User: I want to understand what makes a small protein bind glutamyl-tRNA amidotransferase from Candidatus Spechtbacteria. The target sequence, possibly one domain of the protein, is: MSAKKQVQQDLVVATKQNDELVRSVLRLLLSEINLKEIELGKKEEGLSEEEIQQVVLREMKKRVEAVEQYTRGGREELAARERDEAEVLKKYAPEQIGDEELISIIDDTIKKVGASNISDIGKVMRGVMAAVGSRADGSRVSAMVRERLSR
The starting binder, a 92-residue minibinder, is: MSEEERLKEILLKAVREAAEEHGYKVESEFALLIEDVIDTEFILKDKDGEYVLFFVLYDGGKLSVEKSYGMDPEERMKLFESAKKKFKELRQ

Folding the sequences together gives this model.
Amino acid sequence: MSAKKQVQQDLVVATKQNDELVRSVLRLLLSEINLKEIELGKKEEGLSEEEIQQVVLREMKKRVEAVEQYTRGGREELAARERDEAEVLKKYAPEQIGDEELISIIDDTIKKVGASNISDIGKVMRGVMAAVGSRADGSRVSAMVRERLSR
Amino acid sequence: MSEEERLKEILLKAVREAAEEHGYKVESEFALLIEDVIDTEFILKDKDGEYVLFFVLYDGGKLSVEKSYGMDPEERMKLFESAKKKFKELRQ
């Protein structure tokens, strides 16, 4: 079953259960998927599973950033709501790769492309991102690659 | 057509008309009818060409507007009140 259909089914369940939090989050997620379909001209074929995963990750990132922003501003009740929303979205996110496995992939890639310094970061990033896809955030990977290339 | 299906169609029409009167182009409209809950989604395009999301819920005989991204809260409420008025008129 596609991720979009799973979101649709879970929205129906949340509505029947009168679960305002889950219903609100899933309605917005489905709408962001629909909007991305319009933007990419894919209304008939729909988004690929990877494209849907990217929408989920983007929506989660918005909430994580909002949590930090509200926390700094002393708005803990708003931060708590954003945190709860991010947790709902987590069900649909691809499982993230752990640091040990990511370091191993980075080191293997460095060896395969013959990278020796920071000027090689582009080659390393392309190889690592091809291997991990959406299982690791690009800024997380970039930071680790920079660290590894500086050793 | 069930009463709930009729209300769904009336709500969609009310929101579409309100949006058009307020200068939005309706790019997509969608509704889920779940028991007696009507959950509508509108993807609108404003005069600057930007997409905004607008949601109206009918539950327990009451209309409410949901939080969305991309629309000013004051404008969202103005649009919602316009849609609510049209919904009441069309039901009669």
How does it sit?

Expert: Three neighbouring binder strands lie against target helices. On strand 1, Leu32 packs on the target's Leu11, and Ile34 on Val12, Thr15 and Lys16. On strand 2, Val37 meets Thr15, Asp39 forms a salt bridge with Arg27, Glu41 hydrogen-bonds to Ser31 and Asn34, and Ile43 packs on Asn34, Leu35 and Ile38. On strand 3, Tyr51 covers Leu35, Ile38 and Glu39, Leu53 touches Ser31, and Phe55 packs on Arg27, Leu28 and Ser31. In a loop, Glu66 pairs with Arg23 and Arg27 but lies near the like-charged Glu20. Structures and outcomes here are all computed from predicted complexes; none is a laboratory measurement.

User: Take strand 2 first. Does the D39K/E41L variant lose affinity for the target?

Expert: Yes, a large loss of affinity is predicted, so the start remains the best design so far. Asp39 had paired with Arg27 and Glu41 had hydrogen-bonded to Ser31 and Asn34. Neither new side chain is placed confidently. A likely factor is that Lys39 puts positive charge where an acid had faced an arginine, though the two substitutions aren't separated.

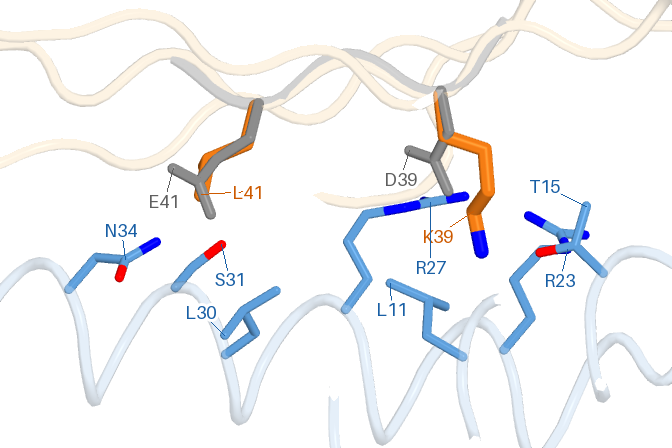
D39K/E41L laid onto the earlier design's pose, with the old side chains gray, the new ones orange and target residues, including Arg23, Arg27, Ser31 and Asn34, blue. Only one of the repeated predictions is pictured each time, with dashes for its possible hydrogen bonds; a bond that most other predictions lack is treated as absent in the text.

User: Would swapping the best design so far for the E41V variant improve our hit against the target?

Expert: No, it's predicted to be a lateral change, and Glu41 stays. The hydrogen bonds to Ser31 and Asn34 go, as does Glu66's salt bridge with Arg23, while Val41 packs on Arg27. Perhaps the new nonpolar contact roughly offsets the lost polar ones.

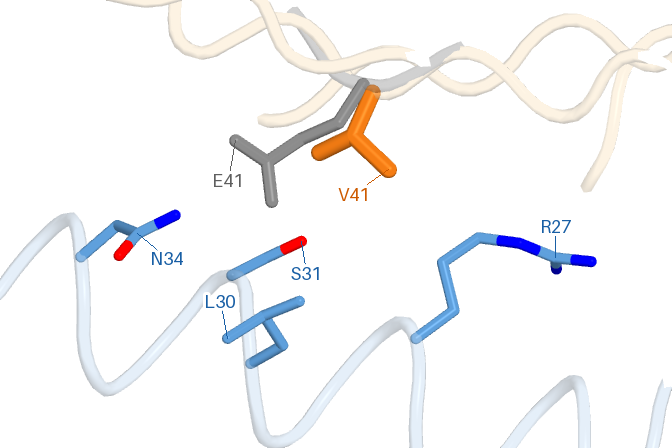
E41V, shown with target residues Arg27, Leu30, Ser31 and Asn34.

User: Should I expect V37L, at the start of strand 2, to boost binding?

Expert: No, expect a decline by prediction; Val37 is kept. Valine packs on the target's Thr15, and so does leucine, so the listed contacts don't explain the drop. The larger side chain may simply fit less well there.

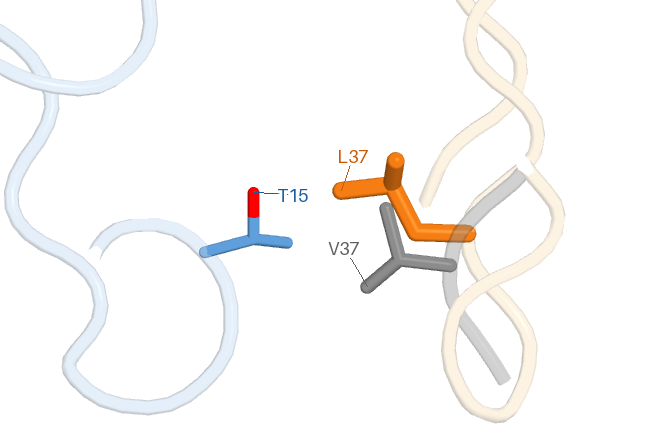
V37L, shown with target residue Thr15.

User: Does E41L/Y51R confer improved recognition of the target?

Expert: No, recognition is predicted to worsen, and neither substitution is carried forward. Leu41 makes only slight contact with Arg27 and Ser31, in place of Glu41's hydrogen bonds. Tyr51 had covered Leu35, Ile38 and Glu39; Arg51 keeps only Leu35. Val37 and Ile43 also lose contacts, with Thr15 and Ile38. Trading an aromatic ring for a charged chain beside Leu35 and Ile38 plausibly hurts, but the pair was changed together.

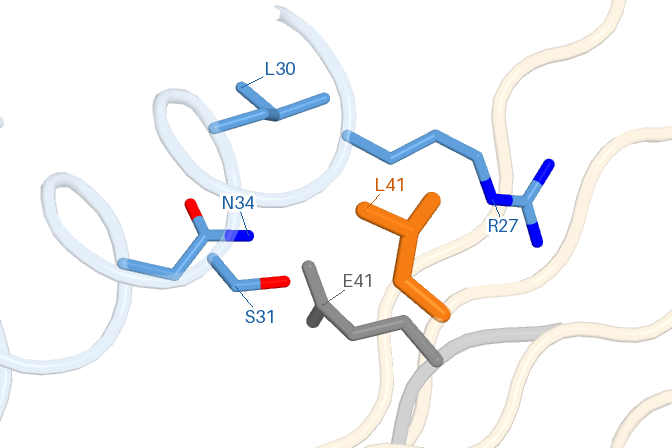
The E41L part of E41L/Y51R, shown with target residues Arg27, Leu30, Ser31 and Asn34.

User: Would S28N/E66P, one substitution on strand 1 and one in the loop, strengthen how the binder grips the target?

Expert: Yes, it's predicted to strengthen binding, and both substitutions are carried forward. Ser28 grazes Ile38; Asn28 also grazes Lys43. Pro66 gives up Glu66's salt bridges with Arg23 and Arg27 but still packs on Arg27, while the binder's Asp59 now pairs with Arg23. Removing a negative charge near the target's Glu20 may help, though the gain can't be assigned to either substitution.

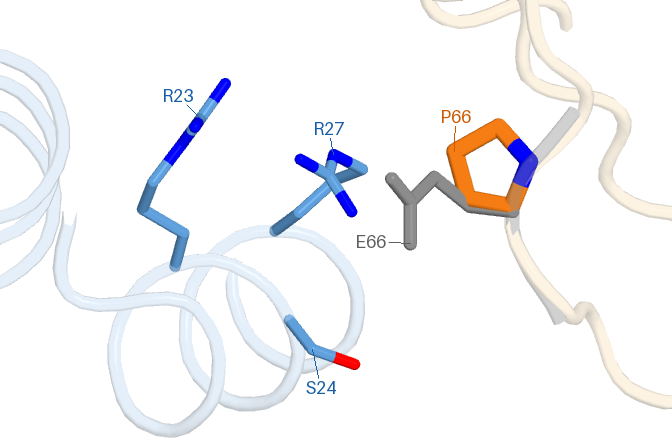
The E66P part of S28N/E66P, shown with target residues Arg23, Ser24 and Arg27.

User: Now the middle of strand 3. Does the L53F variant lose affinity for the target?

Expert: No, it's predicted to gain affinity, and Phe53 joins the best design so far. Leu53 had packed only on Ser31; Phe53 reaches Leu28, Ser31, Glu32 and Leu35. Tyr51's contact with Glu39 and Asp59's salt bridge with Arg23 disappear, yet the prediction still improves. The larger aromatic surface probably accounts for it, since this substitution was made alone.

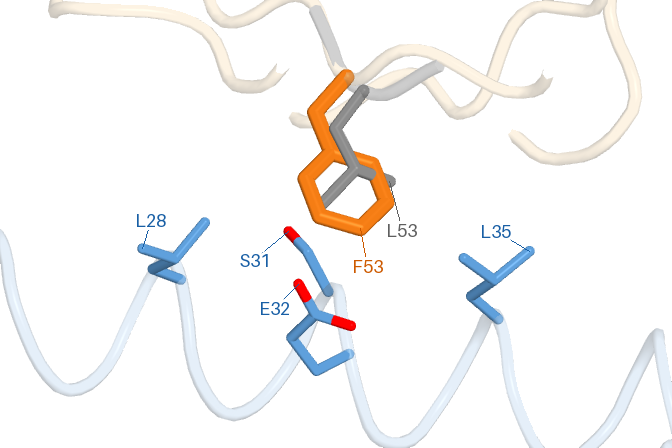
L53F, shown with target residues Leu28, Ser31, Glu32 and Leu35.

User: Would swapping the best design so far for the F53L/P66E variant improve our hit against the target?

Expert: No, a large setback is predicted, so Phe53 and Pro66 stay. This puts back the starting residues at both positions. Leu53 only grazes Leu28, Ser31 and Glu32, while Glu66 regains a salt bridge with Arg27. That ion pair evidently doesn't make up for the rest; lost aromatic packing is a reasonable suspect, but the two effects are not separated.

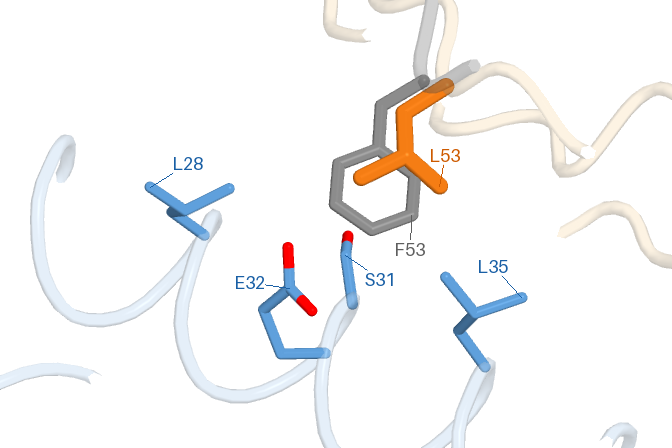
The F53L part of F53L/P66E, shown with target residues Leu28, Ser31, Glu32 and Leu35.

User: Should I expect E27P/I43L to boost binding?

Expert: No, expect a steep decline by prediction; Glu27 and Ile43 remain. Glu27 grazes Ile38 and Lys43, and Pro27 keeps just the Lys43 contact. Ile43 had packed on Asn34, Leu35 and Ile38, but Leu43 packs only on Leu35. Asn28 does pick up Ile38. Proline often disrupts strands, which may matter here, but the narrower contact at position 43 could contribute too.

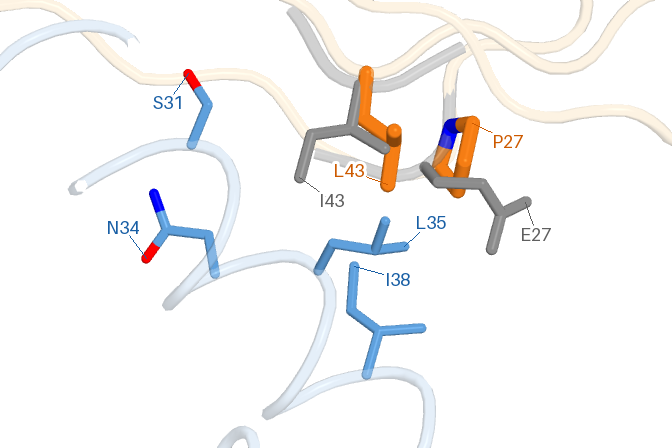
E27P/I43L, shown with target residues Ser31, Asn34, Leu35 and Ile38.

User: Does F30E, on strand 1, confer improved recognition of the target?

Expert: No; recognition is predicted to be essentially unaffected, and Phe30 stays. Phe30 merely brushes Gln8, so there is little packing to lose. Glu30 hydrogen-bonds to Asn34, and Leu57 now packs on Arg27. These additions don't amount to a predicted gain.

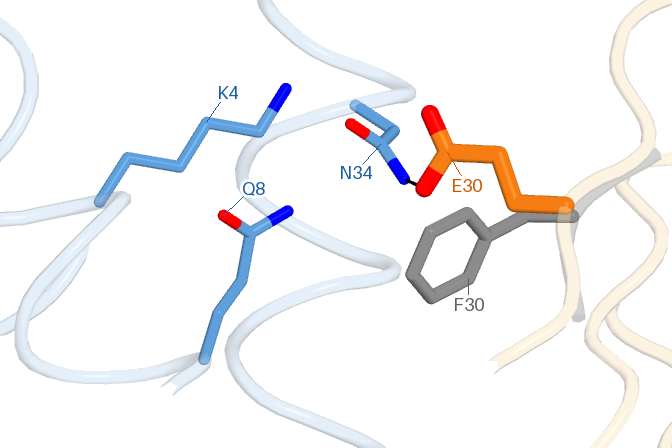
F30E, shown with target residues Lys4, Gln8 and Asn34.

User: Would D39N/F53R strengthen how the binder grips the target?

Expert: No, it's predicted to weaken the grip, and neither substitution is kept. Asn39 only grazes Arg27, where Asp39 had formed a salt bridge. Arg53 hydrogen-bonds to Ser31, pairs with Glu32 and packs on Leu35, but misses Leu28. Other contacts appear too: Phe30 with Asn34, Tyr51 with Glu39 and Asp59 with Arg23. Losing the negative charge at 39 and the aromatic ring at 53 may outweigh them, in unknown shares.

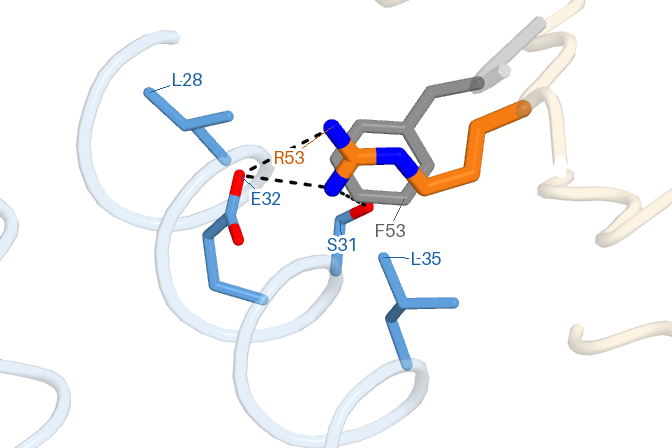
The F53R part of D39N/F53R, shown with target residues Leu28, Ser31, Glu32 and Leu35.

User: Back to position 41. Does the E41I variant lose affinity for the target?

Expert: No, affinity is predicted to be preserved, with Glu41 still in the best design so far. In this context Glu41 only grazes Ser31. Ile41 packs on Arg27, and Phe30 gains Asn34. As with valine, a nonpolar side chain seems tolerated here without clear benefit.

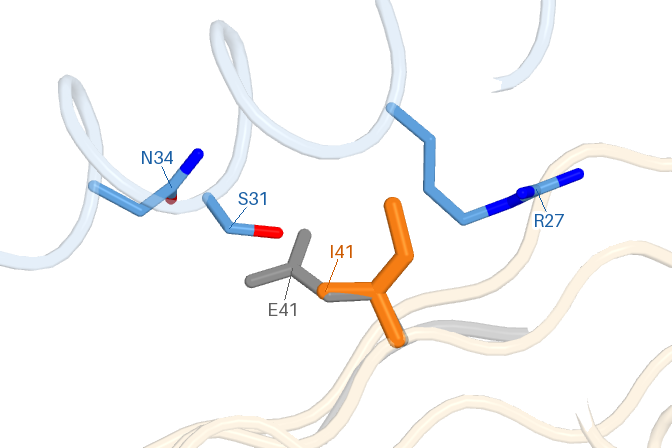
E41I, shown with target residues Arg27, Ser31 and Asn34.

User: Would swapping the best design so far for the E27Y/F30T variant improve our hit against the target?

Expert: No, a large setback is predicted, and the strand 1 residues stay as they were. Tyr27 packs on Ile38, more firmly than Glu27 did, while Thr30 loses even Phe30's light touch on Gln8. The contacts don't account for so large a drop, and the pair can't be split.

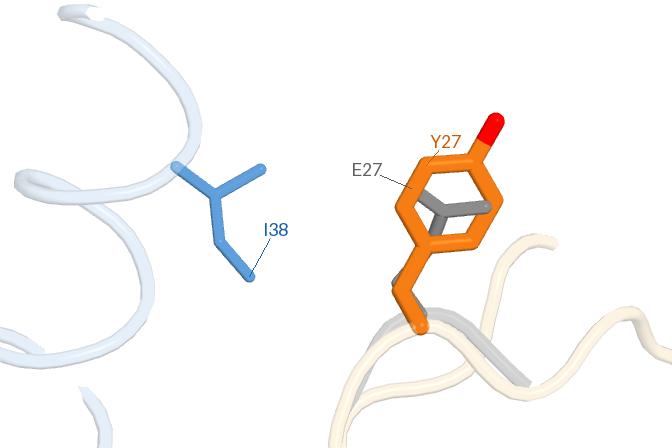
The E27Y part of E27Y/F30T, shown with target residue Ile38.

User: Should I expect F53M/L57W, both on strand 3, to boost binding?

Expert: No, expect a decline by prediction; Phe53 and Leu57 are kept. Met53 still packs on Ser31, Glu32 and Leu35 but loses Leu28, and Trp57 packs on Arg23 where Leu57 only grazed it. Glu41 pairs with Arg27, Asp59 pairs with Arg23 and Tyr51 regains Glu39, while Pro66 leaves Arg27. Losing the ring at 53 may cost more than these contacts return, though Trp57 could also be at fault.

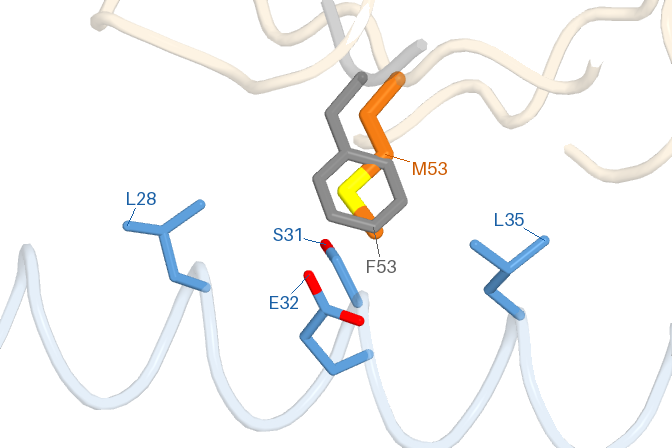
The F53M part of F53M/L57W, shown with target residues Leu28, Ser31, Glu32 and Leu35.

User: Does E27P/L57P confer improved recognition of the target?

Expert: No, recognition is predicted to worsen greatly, so neither proline is adopted. Pro27 packs on Ile38 and its backbone hydrogen-bonds to Lys43, but Pro57 has no steady target contact. Asp39 pairs with Arg23, Pro66 loses Arg27, and the binder's Lys67 comes near that like-charged arginine. Two prolines in strands may disturb the sheet that presents the interface.

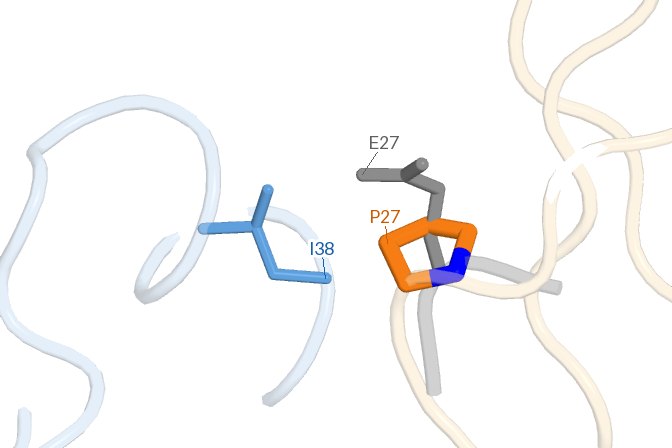
The E27P part of E27P/L57P, shown with target residue Ile38.

User: Would F55S strengthen how the binder grips the target?

Expert: No, it's predicted to weaken the grip severely, and Phe55 stays. Phe55 packs on Arg27 and Ser31; Ser55 only grazes Arg27. With no other substitution involved, the loss of a large aromatic side chain is the likeliest reason.

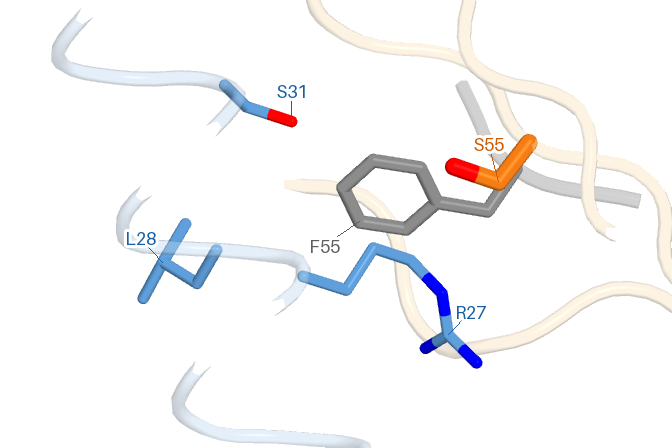
F55S, shown with target residues Arg27, Leu28 and Ser31.

User: Does the E41L/M71L variant lose affinity for the target?

Expert: No, it's predicted to gain affinity, and both substitutions are carried forward. Leu41 packs on Arg27, whereas Glu41 only grazed Ser31. Residue 71, in a loop, has no steady target contact before or after. Elsewhere, Phe30 packs on Leu30, Leu32 adds Val12, and Asp39 pairs with Arg23. Val41 and Ile41 also packed on Arg27 without a predicted gain, so that contact alone doesn't explain the result, and the share due to M71L is unknown.

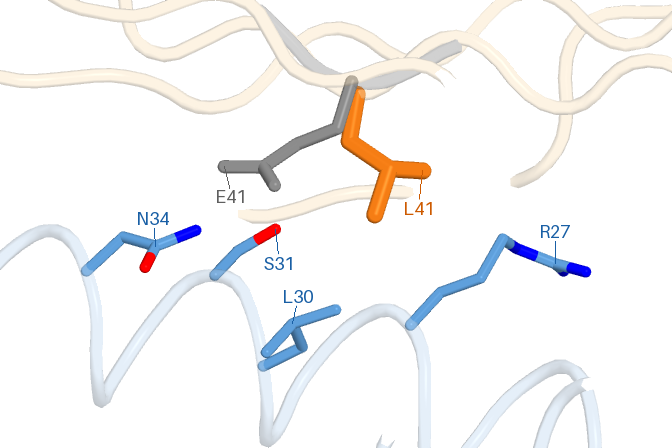
The E41L part of E41L/M71L, shown with target residues Arg27, Leu30, Ser31 and Asn34.

User: Which design comes out on top overall?

Expert: This last variant does, predicted to be far better than the start. It carries S28N, E41L, L53F, E66P and M71L: MSEEERLKEILLKAVREAAEEHGYKVENEFALLIEDVIDTLFILKDKDGEYVFFFVLYDGGKLSVPKSYGLDPEERMKLFESAKKKFKELRQ

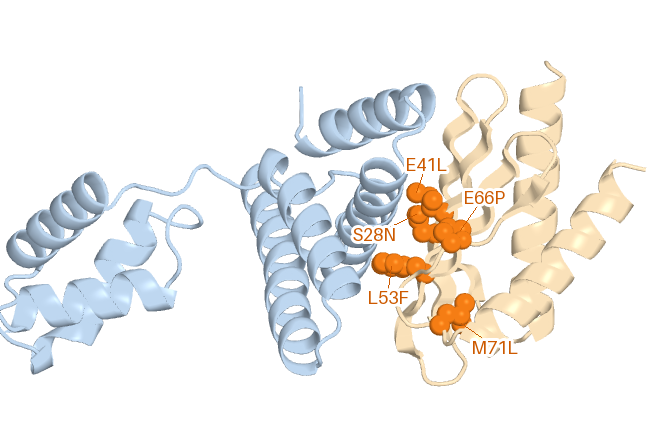
The whole final complex, with the target pale blue, the binder pale orange and the side chains that differ from the start shown as orange spheres.

User: So what does this target want from a binder?

Expert: The predictions favor a mostly nonpolar three-strand face against the target's helices. Leu32 and Ile34 cover Leu11, Val12, Thr15 and Lys16, though neither was varied. Val37 is preferred to leucine beside Thr15.

The clearest needs are on strand 3. Position 53 favors phenylalanine over leucine, and the variants with arginine or methionine there also fell, each alongside another change. Position 55 needs a large aromatic side chain rather than serine. Tyr51 and Ile43 appear worth keeping near Leu35, though their replacements were tested only in pairs.

Near Arg23 and Arg27, an acid at position 39 is the sensible choice: lysine and asparagine both came with predicted losses, again in pairs. Position 41 tolerates valine or isoleucine; leucine appears in the final design but also in two weaker pairs, so its value depends on context. Proline at 66 belongs to a favorable pair, showing that salt bridges aren't always worth preserving.

Avoid proline at position 27, where both pairs containing it fell sharply, and don't judge a substitution by contact count alone: several variants gained contacts and were still predicted to bind less well.